Interviewer: The target is large ribosomal subunit protein bL17 from Pelobacter propionicus: MRHLKSGRRLGRKTSHREAMFRNMVTSLFAHEKITTTDAKAKEIRSVAEKMITLGKRGDLHSTRIAAAFIREKSVVTKLFSTIAPRYKERAGGYTRIIKVGSRNGDAAPMSIIELVEEEFTPKASRA

The starting minibinder is: MEDYEEIEIDEDLGVTFYIRKEDDIYNIKVTDDDGKYVAEAILDTKKGGIIKLVYDDPYPDVYIHVKVKSLEEFIKLLKKEIERALKELQ

The two are predicted to dock like this:
Amino acid sequence: MRHLKSGRRLGRKTSHREAMFRNMVTSLFAHEKITTTDAKAKEIRSVAEKMITLGKRGDLHSTRIAAAFIREKSVVTKLFSTIAPRYKERAGGYTRIIKVGSRNGDAAPMSIIELVEEEFTPKASRA
Amino acid sequence: MEDYEEIEIDEDLGVTFYIRKEDDIYNIKVTDDDGKYVAEAILDTKKGGIIKLVYDDPYPDVYIHVKVKSLEEFIKLLKKEIERALKELQ
Repeated sequence: MRHLKSGRRLGRKTSHREAMFRNMVTSLFAHEKITTTDAKAKEIRSVAEKMITLGKRGDLHSTRIAAAFIREKSVVTKLFSTIAPRYKERAGGYTRIIKVGSRNGDAAPMSIIELVEEEFTPKASRA
Repeated sequence: MEDYEEIEIDEDLGVTFYIRKEDDIYNIKVTDDDGKYVAEAILDTKKGGIIKLVYDDPYPDVYIHVKVKSLEEFIKLLKKEIERALKELQ
């Protein structure tokens, strides 16, 4: 039998899930590579690429939006000063998702999400 | 139980760290005061480590890849990731 839970519940999915995604995006920028379920990787991909777009704009407004989500100054600084400049000449595709099989226990499909570090090479790259 | 040794209690975080070393590999398990897993981690002192957080099911559902190679620095990062996770649940 279960019972009604309200307020400060351990394991409440909505607030736990939001905190998890915030932490995952923060960790992705801090470490540039994380592994999670395929579904979660796809969810954080869109958020991570929006954050990189903010970093490419680089203005105060974009910084405030990113800081409201990431909430760690060192990670926001890394995003704006180190990560986003890598993508100045790229219009998108800043992250990559790579399937890596299933997690032991429940066989959940797992994927790596990582920042792309390949050189930007437009179709006409001859000097 | 496995061949883990309790090496550290962090009373501020409310967790206990258990370590098993095999060659260049450290396997780390982290439990709360009730003995439930909060995190697992693996450090390869030649390649870096993986921190695995247990959010809301019995299996780790977020793995964080880190490049640090010393056990001391790795434990500091592991504590930081655990602290971040616990803070956001409040």

Designer: No binder here has been made or tested; all structures and outcomes are predictions.

Interviewer: If Y55F, P60A and R84K go into the binder, is the complex more or less stable?

Designer: Far less stable, by prediction. Originally, binder Tyr55 rests on target His16 and Met20, Pro60's backbone hydrogen-bonds to target Arg103, and Arg84 bonds to target Ser27 and Glu72. The new design cannot be placed reliably, so contacts cannot assign blame. The start remains the incumbent.

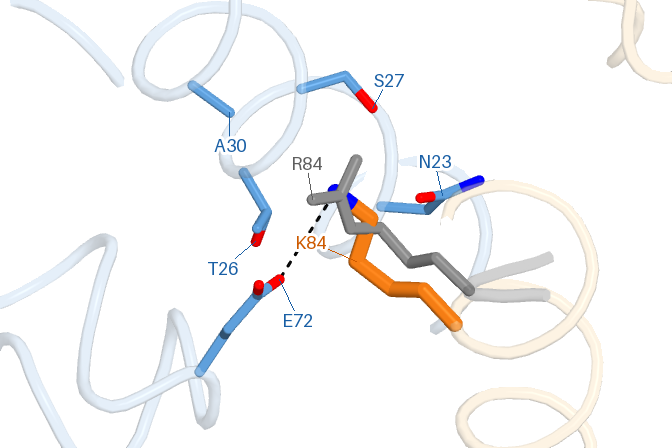
R84K near target Asn23, Ser27 and Glu72, with the old side chain gray, the new one orange and target residues blue. Each close-up shows one of several predicted models, with close polar atoms joined by dashes; the text goes by what most predictions agree on, which may be fewer bonds.

Interviewer: How does E81L change affinity?

Designer: It is predicted to lower it sharply. Glu81, on the binder's helix, hydrogen-bonds to target Ser27 and His31, which leucine's side chain cannot do. That may explain the loss, though no dependable bound structure emerges.

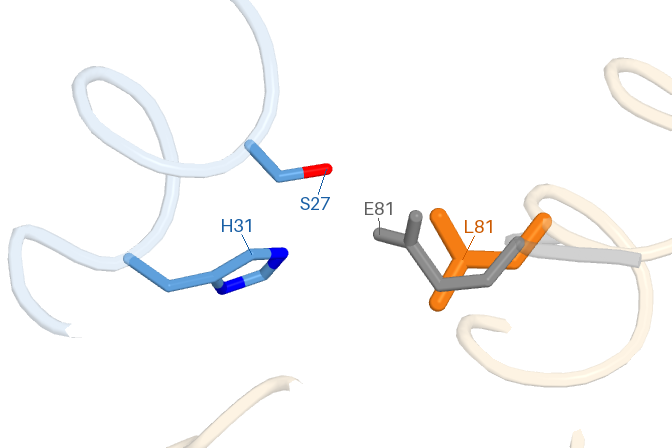
E81L beside target Ser27 and His31.

Interviewer: What does R84T do to affinity?

Designer: It leaves predicted affinity about the same. The short threonine gives up arginine's hydrogen bond to target Ser27 and salt bridge with Glu72, only grazing Asn23 and Glu72. The binder shifts, and its Asp56 pairs with target Lys40, perhaps compensating. The incumbent stays.

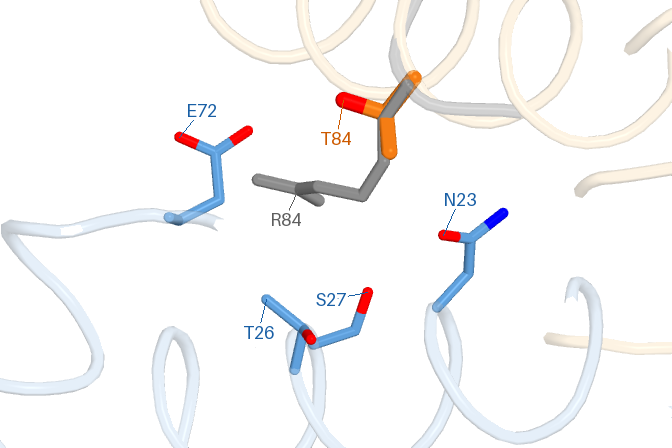
R84T among target Asn23, Thr26, Ser27 and Glu72.

Interviewer: Does Y55H hurt or help binding?

Designer: It hurts, in the model. In this binder loop, histidine keeps target Met20 but trades packing on His16 for a hydrogen bond to Asn23. The binder moves, and its His65 loses packing on target Lys33 and Ile34 and a hydrogen bond to Thr35. The cost may lie in that disturbed strand.

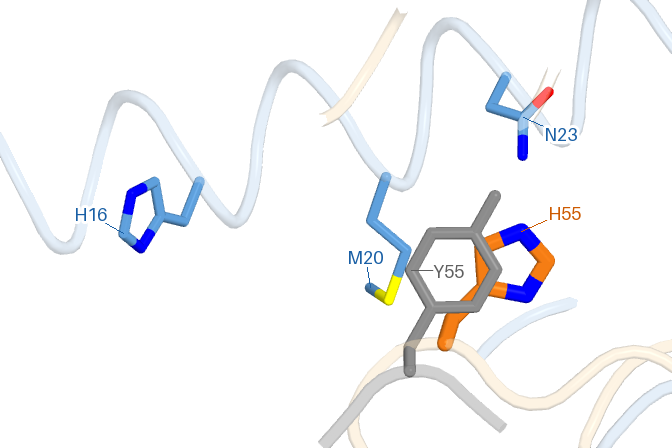
Y55H with target His16, Met20 and Asn23.

Interviewer: Is D61T likely to strengthen binding?

Designer: No, it is predicted to be neutral, and is not kept. This binder strand position retains its backbone hydrogen bond to target Thr36, while the salt bridge with Lys40 becomes simple packing. The charge seems dispensable, although a shift also brings binder Asp34 against target His3 and Lys5, possibly masking a cost.

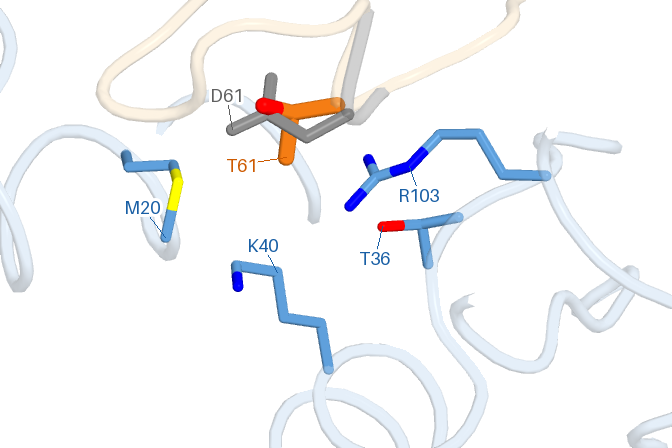
D61T near target Thr36 and Lys40.

Interviewer: Would you expect G14K, Y55F and L78I to loosen the binder's hold?

Designer: Yes, the predicted hold is much looser. Binder Gly14, in a strand, and Leu78, in the helix, have no lasting target contact, while Tyr55 loses only its hydroxyl. With no trustworthy placement for this design, the contacts leave the loss unexplained.

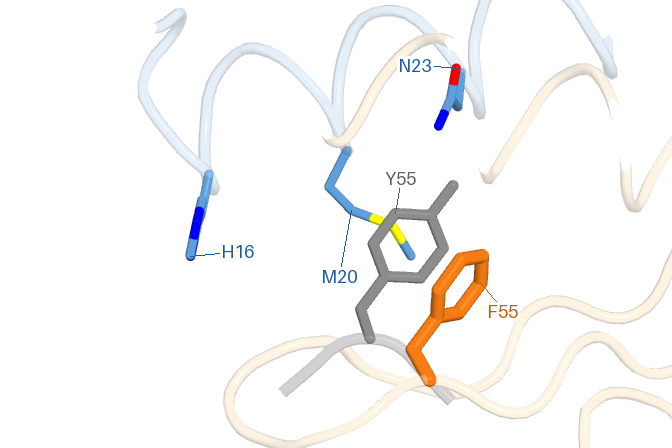
Y55F with target His16, Met20 and Asn23.

Interviewer: With Y55L, is the complex more or less stable?

Designer: About equally stable, as computed. Leucine loses target His16 and merely brushes Met20, but the binder resettles against the target's N-terminus, with binder Asp12 pairing with target Lys5. An aromatic ring here seems optional, at least when other contacts form. The start is still the incumbent.

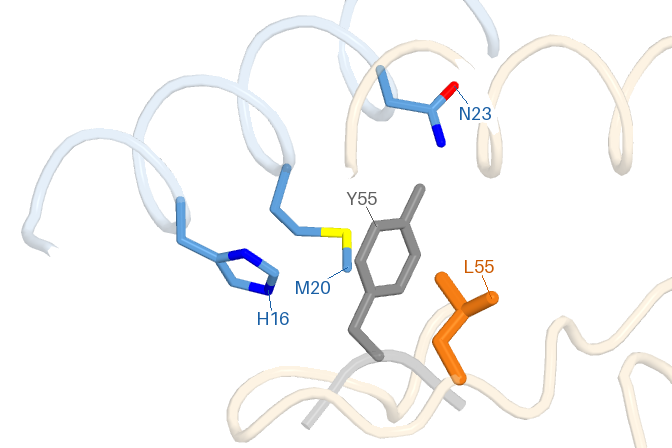
Y55L beside target His16, Met20 and Asn23.

Interviewer: How do L77I, E83K and R84M change affinity?

Designer: They raise predicted affinity slightly, making this the incumbent. All lie in the binder's helix, where Ile77 grazes target His31 and Lys83, like the glutamate before it, makes no steady contact. Met84 gives up the bonds to target Ser27 and Glu72, but still lies against Asn23 and Thr26, and its backbone bonds to Asn23. Binder Asp56 also pairs with target Lys40. No single replacement can take the credit.

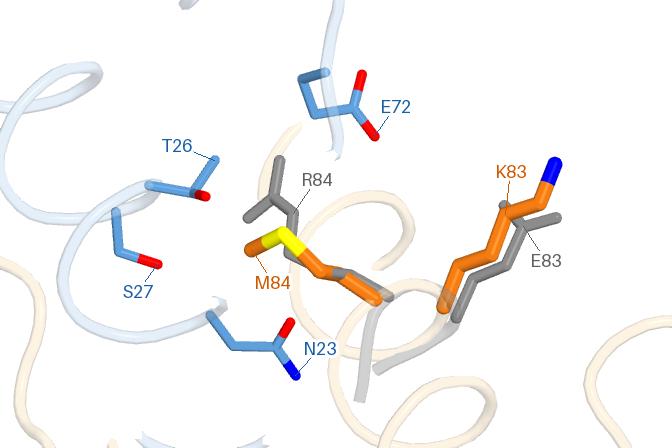
R84M and E83K with target Asn23, Thr26, Ser27 and Glu72.

Interviewer: What does adding E88A do to affinity?

Designer: It raises predicted affinity and is carried forward. In the incumbent's helix, Glu88 touches target Ala19 and Asn23 and forms a salt bridge with Arg71. Alanine keeps only the Ala19 contact. Perhaps the bridge does not repay the cost of partly burying a charge, and alanine also favors a helix.

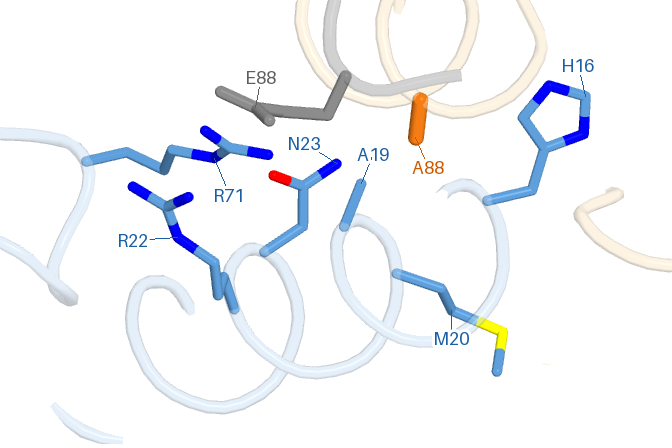
E88A near target Ala19, Asn23 and Arg71.

Interviewer: Do Y55F, K83E and M84R together hurt or help binding?

Designer: Neither, by prediction, so the incumbent stands. Binder Arg84 regains its bonds to target Ser27 and Glu72, and position 83 stays out of contact. Phe55 keeps target Met20 but lacks the hydrogen bond that the incumbent's tyrosine makes to Asn23. Binder Tyr59 also moves from the target's Arg103 region toward Lys13 and His16. Gains and losses may cancel.

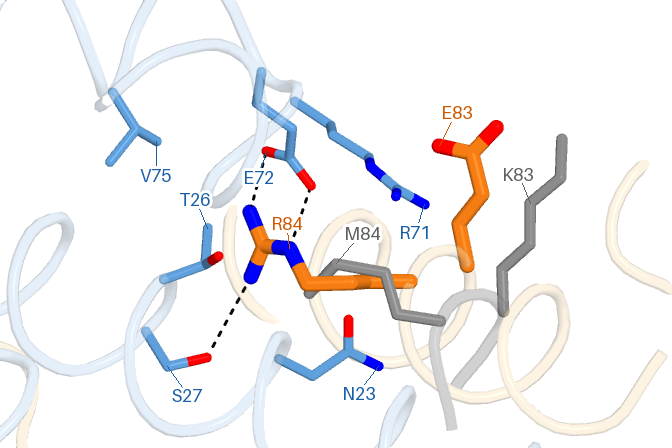
M84R and K83E with target Asn23, Ser27, Arg71 and Glu72.

Interviewer: Is A85M likely to strengthen binding?

Designer: Yes, that is the prediction, and this becomes the incumbent. Both side chains only skim target Asn23 from the binder's helix, so direct contact explains little. Binder His65 recovers a backbone hydrogen bond with target Lys33, suggesting that the larger side chain may help seat the strand indirectly.

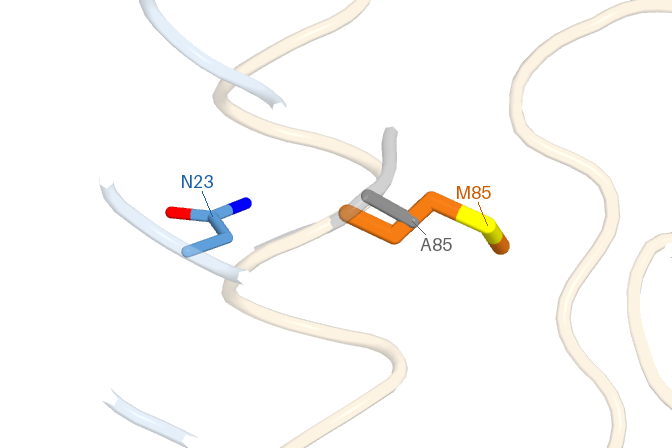
A85M beside target Asn23.

Interviewer: Would you expect Y59E to loosen the hold?

Designer: No, the modelled hold is about unchanged, and tyrosine stays. In the binder's loop, Tyr59 spreads across target Arg103, Gly105 and Asp106, whereas glutamate touches only Arg103, without a salt bridge. New contacts elsewhere, including binder Lys67 pairing with target Glu119, may offset the lost packing.

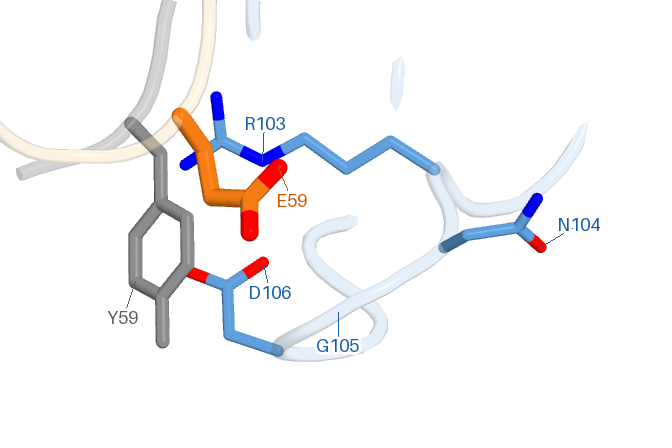
Y59E with target Arg103, Gly105 and Asp106.

Interviewer: If Y59E, A88L and L89A go in together, is the complex more or less stable?

Designer: Less stable, as modelled, so none is kept. Binder Glu59 contacts target Arg103 and Gly105 but not Asp106. On the helix, Leu88 reaches beyond target Ala19 to Met20 and His16, while Ala89 loses leucine's light touch on target Arg8 and His16. Since Y59E alone is neutral, suspicion falls on the helix replacements or the combination.

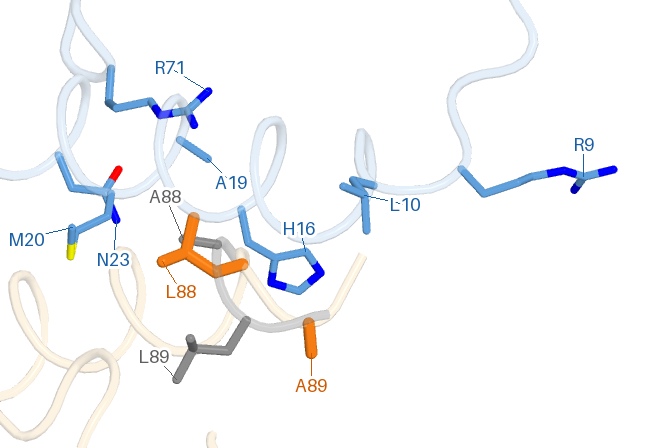
A88L and L89A near target His16, Ala19 and Met20.

Interviewer: How do V38D, V54D and M84T change affinity?

Designer: They lower predicted affinity greatly. The binder's strand valines have no steady target contact, whereas Asp38 forms salt bridges with target Lys5, Arg8 and Arg9, and Asp54's backbone bonds to that Arg9. However, Thr84 loses methionine's contact with target Arg71, and the binder shifts, parting its Asp56 from target Lys40 and its Tyr59 from target Arg103. The new charges may pull it out of place, or weaken strands that suit valine better.

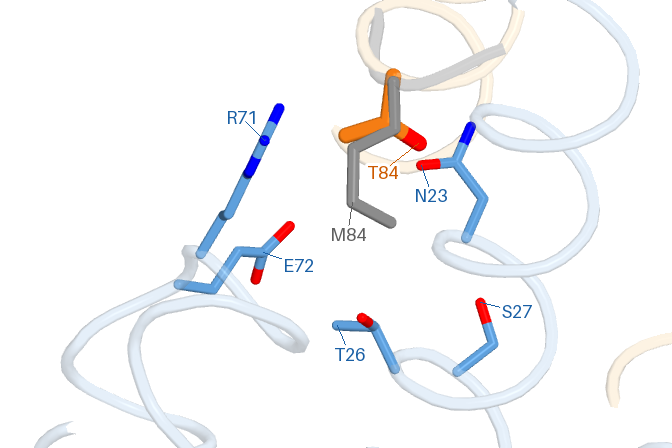
M84T among target Asn23, Thr26 and Arg71.

Interviewer: Which design is best overall?

Designer: The one carrying L77I, E83K, R84M, A85M and E88A. It is predicted to bind far better than the start, with a confidently modelled interface: MEDYEEIEIDEDLGVTFYIRKEDDIYNIKVTDDDGKYVAEAILDTKKGGIIKLVYDDPYPDVYIHVKVKSLEEFIKILKKEIKMMLKALQ

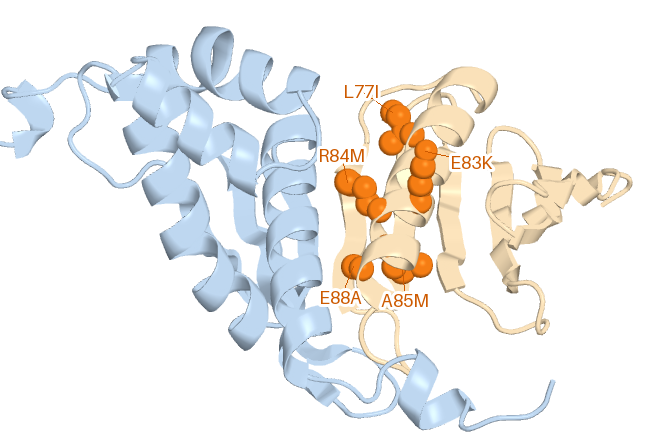
The final complex, with the target pale blue, the binder pale orange and side chains that differ from the start as orange spheres.

Interviewer: What does this target want from a binder?

Designer: The predictions favor a binder strand, positions 61 to 65, whose backbone bonds along target Lys33 to Thr36. Its Val62, Tyr63 and Ile64 supply hydrophobic packing on target Met24, Met110 and Ile34 respectively, though no design varies them. The preceding loop offers acidic side chains to target Arg9 and Lys40, and tyrosines to Met20 and Arg103. The binder tolerates leucine at 55, glutamate at 59 or threonine at 61.

On the binder's helix, the predictions favor a glutamate at 81 that hydrogen-bonds to target Ser27, methionine at 85, and a small alanine at 88 against target Ala19. Position 84 accepts several side chains. They disfavor leucine at 81, histidine at 55, and the combination that puts aspartates at 38 and 54 with threonine at 84, whose new salt bridges come with a disrupted interface.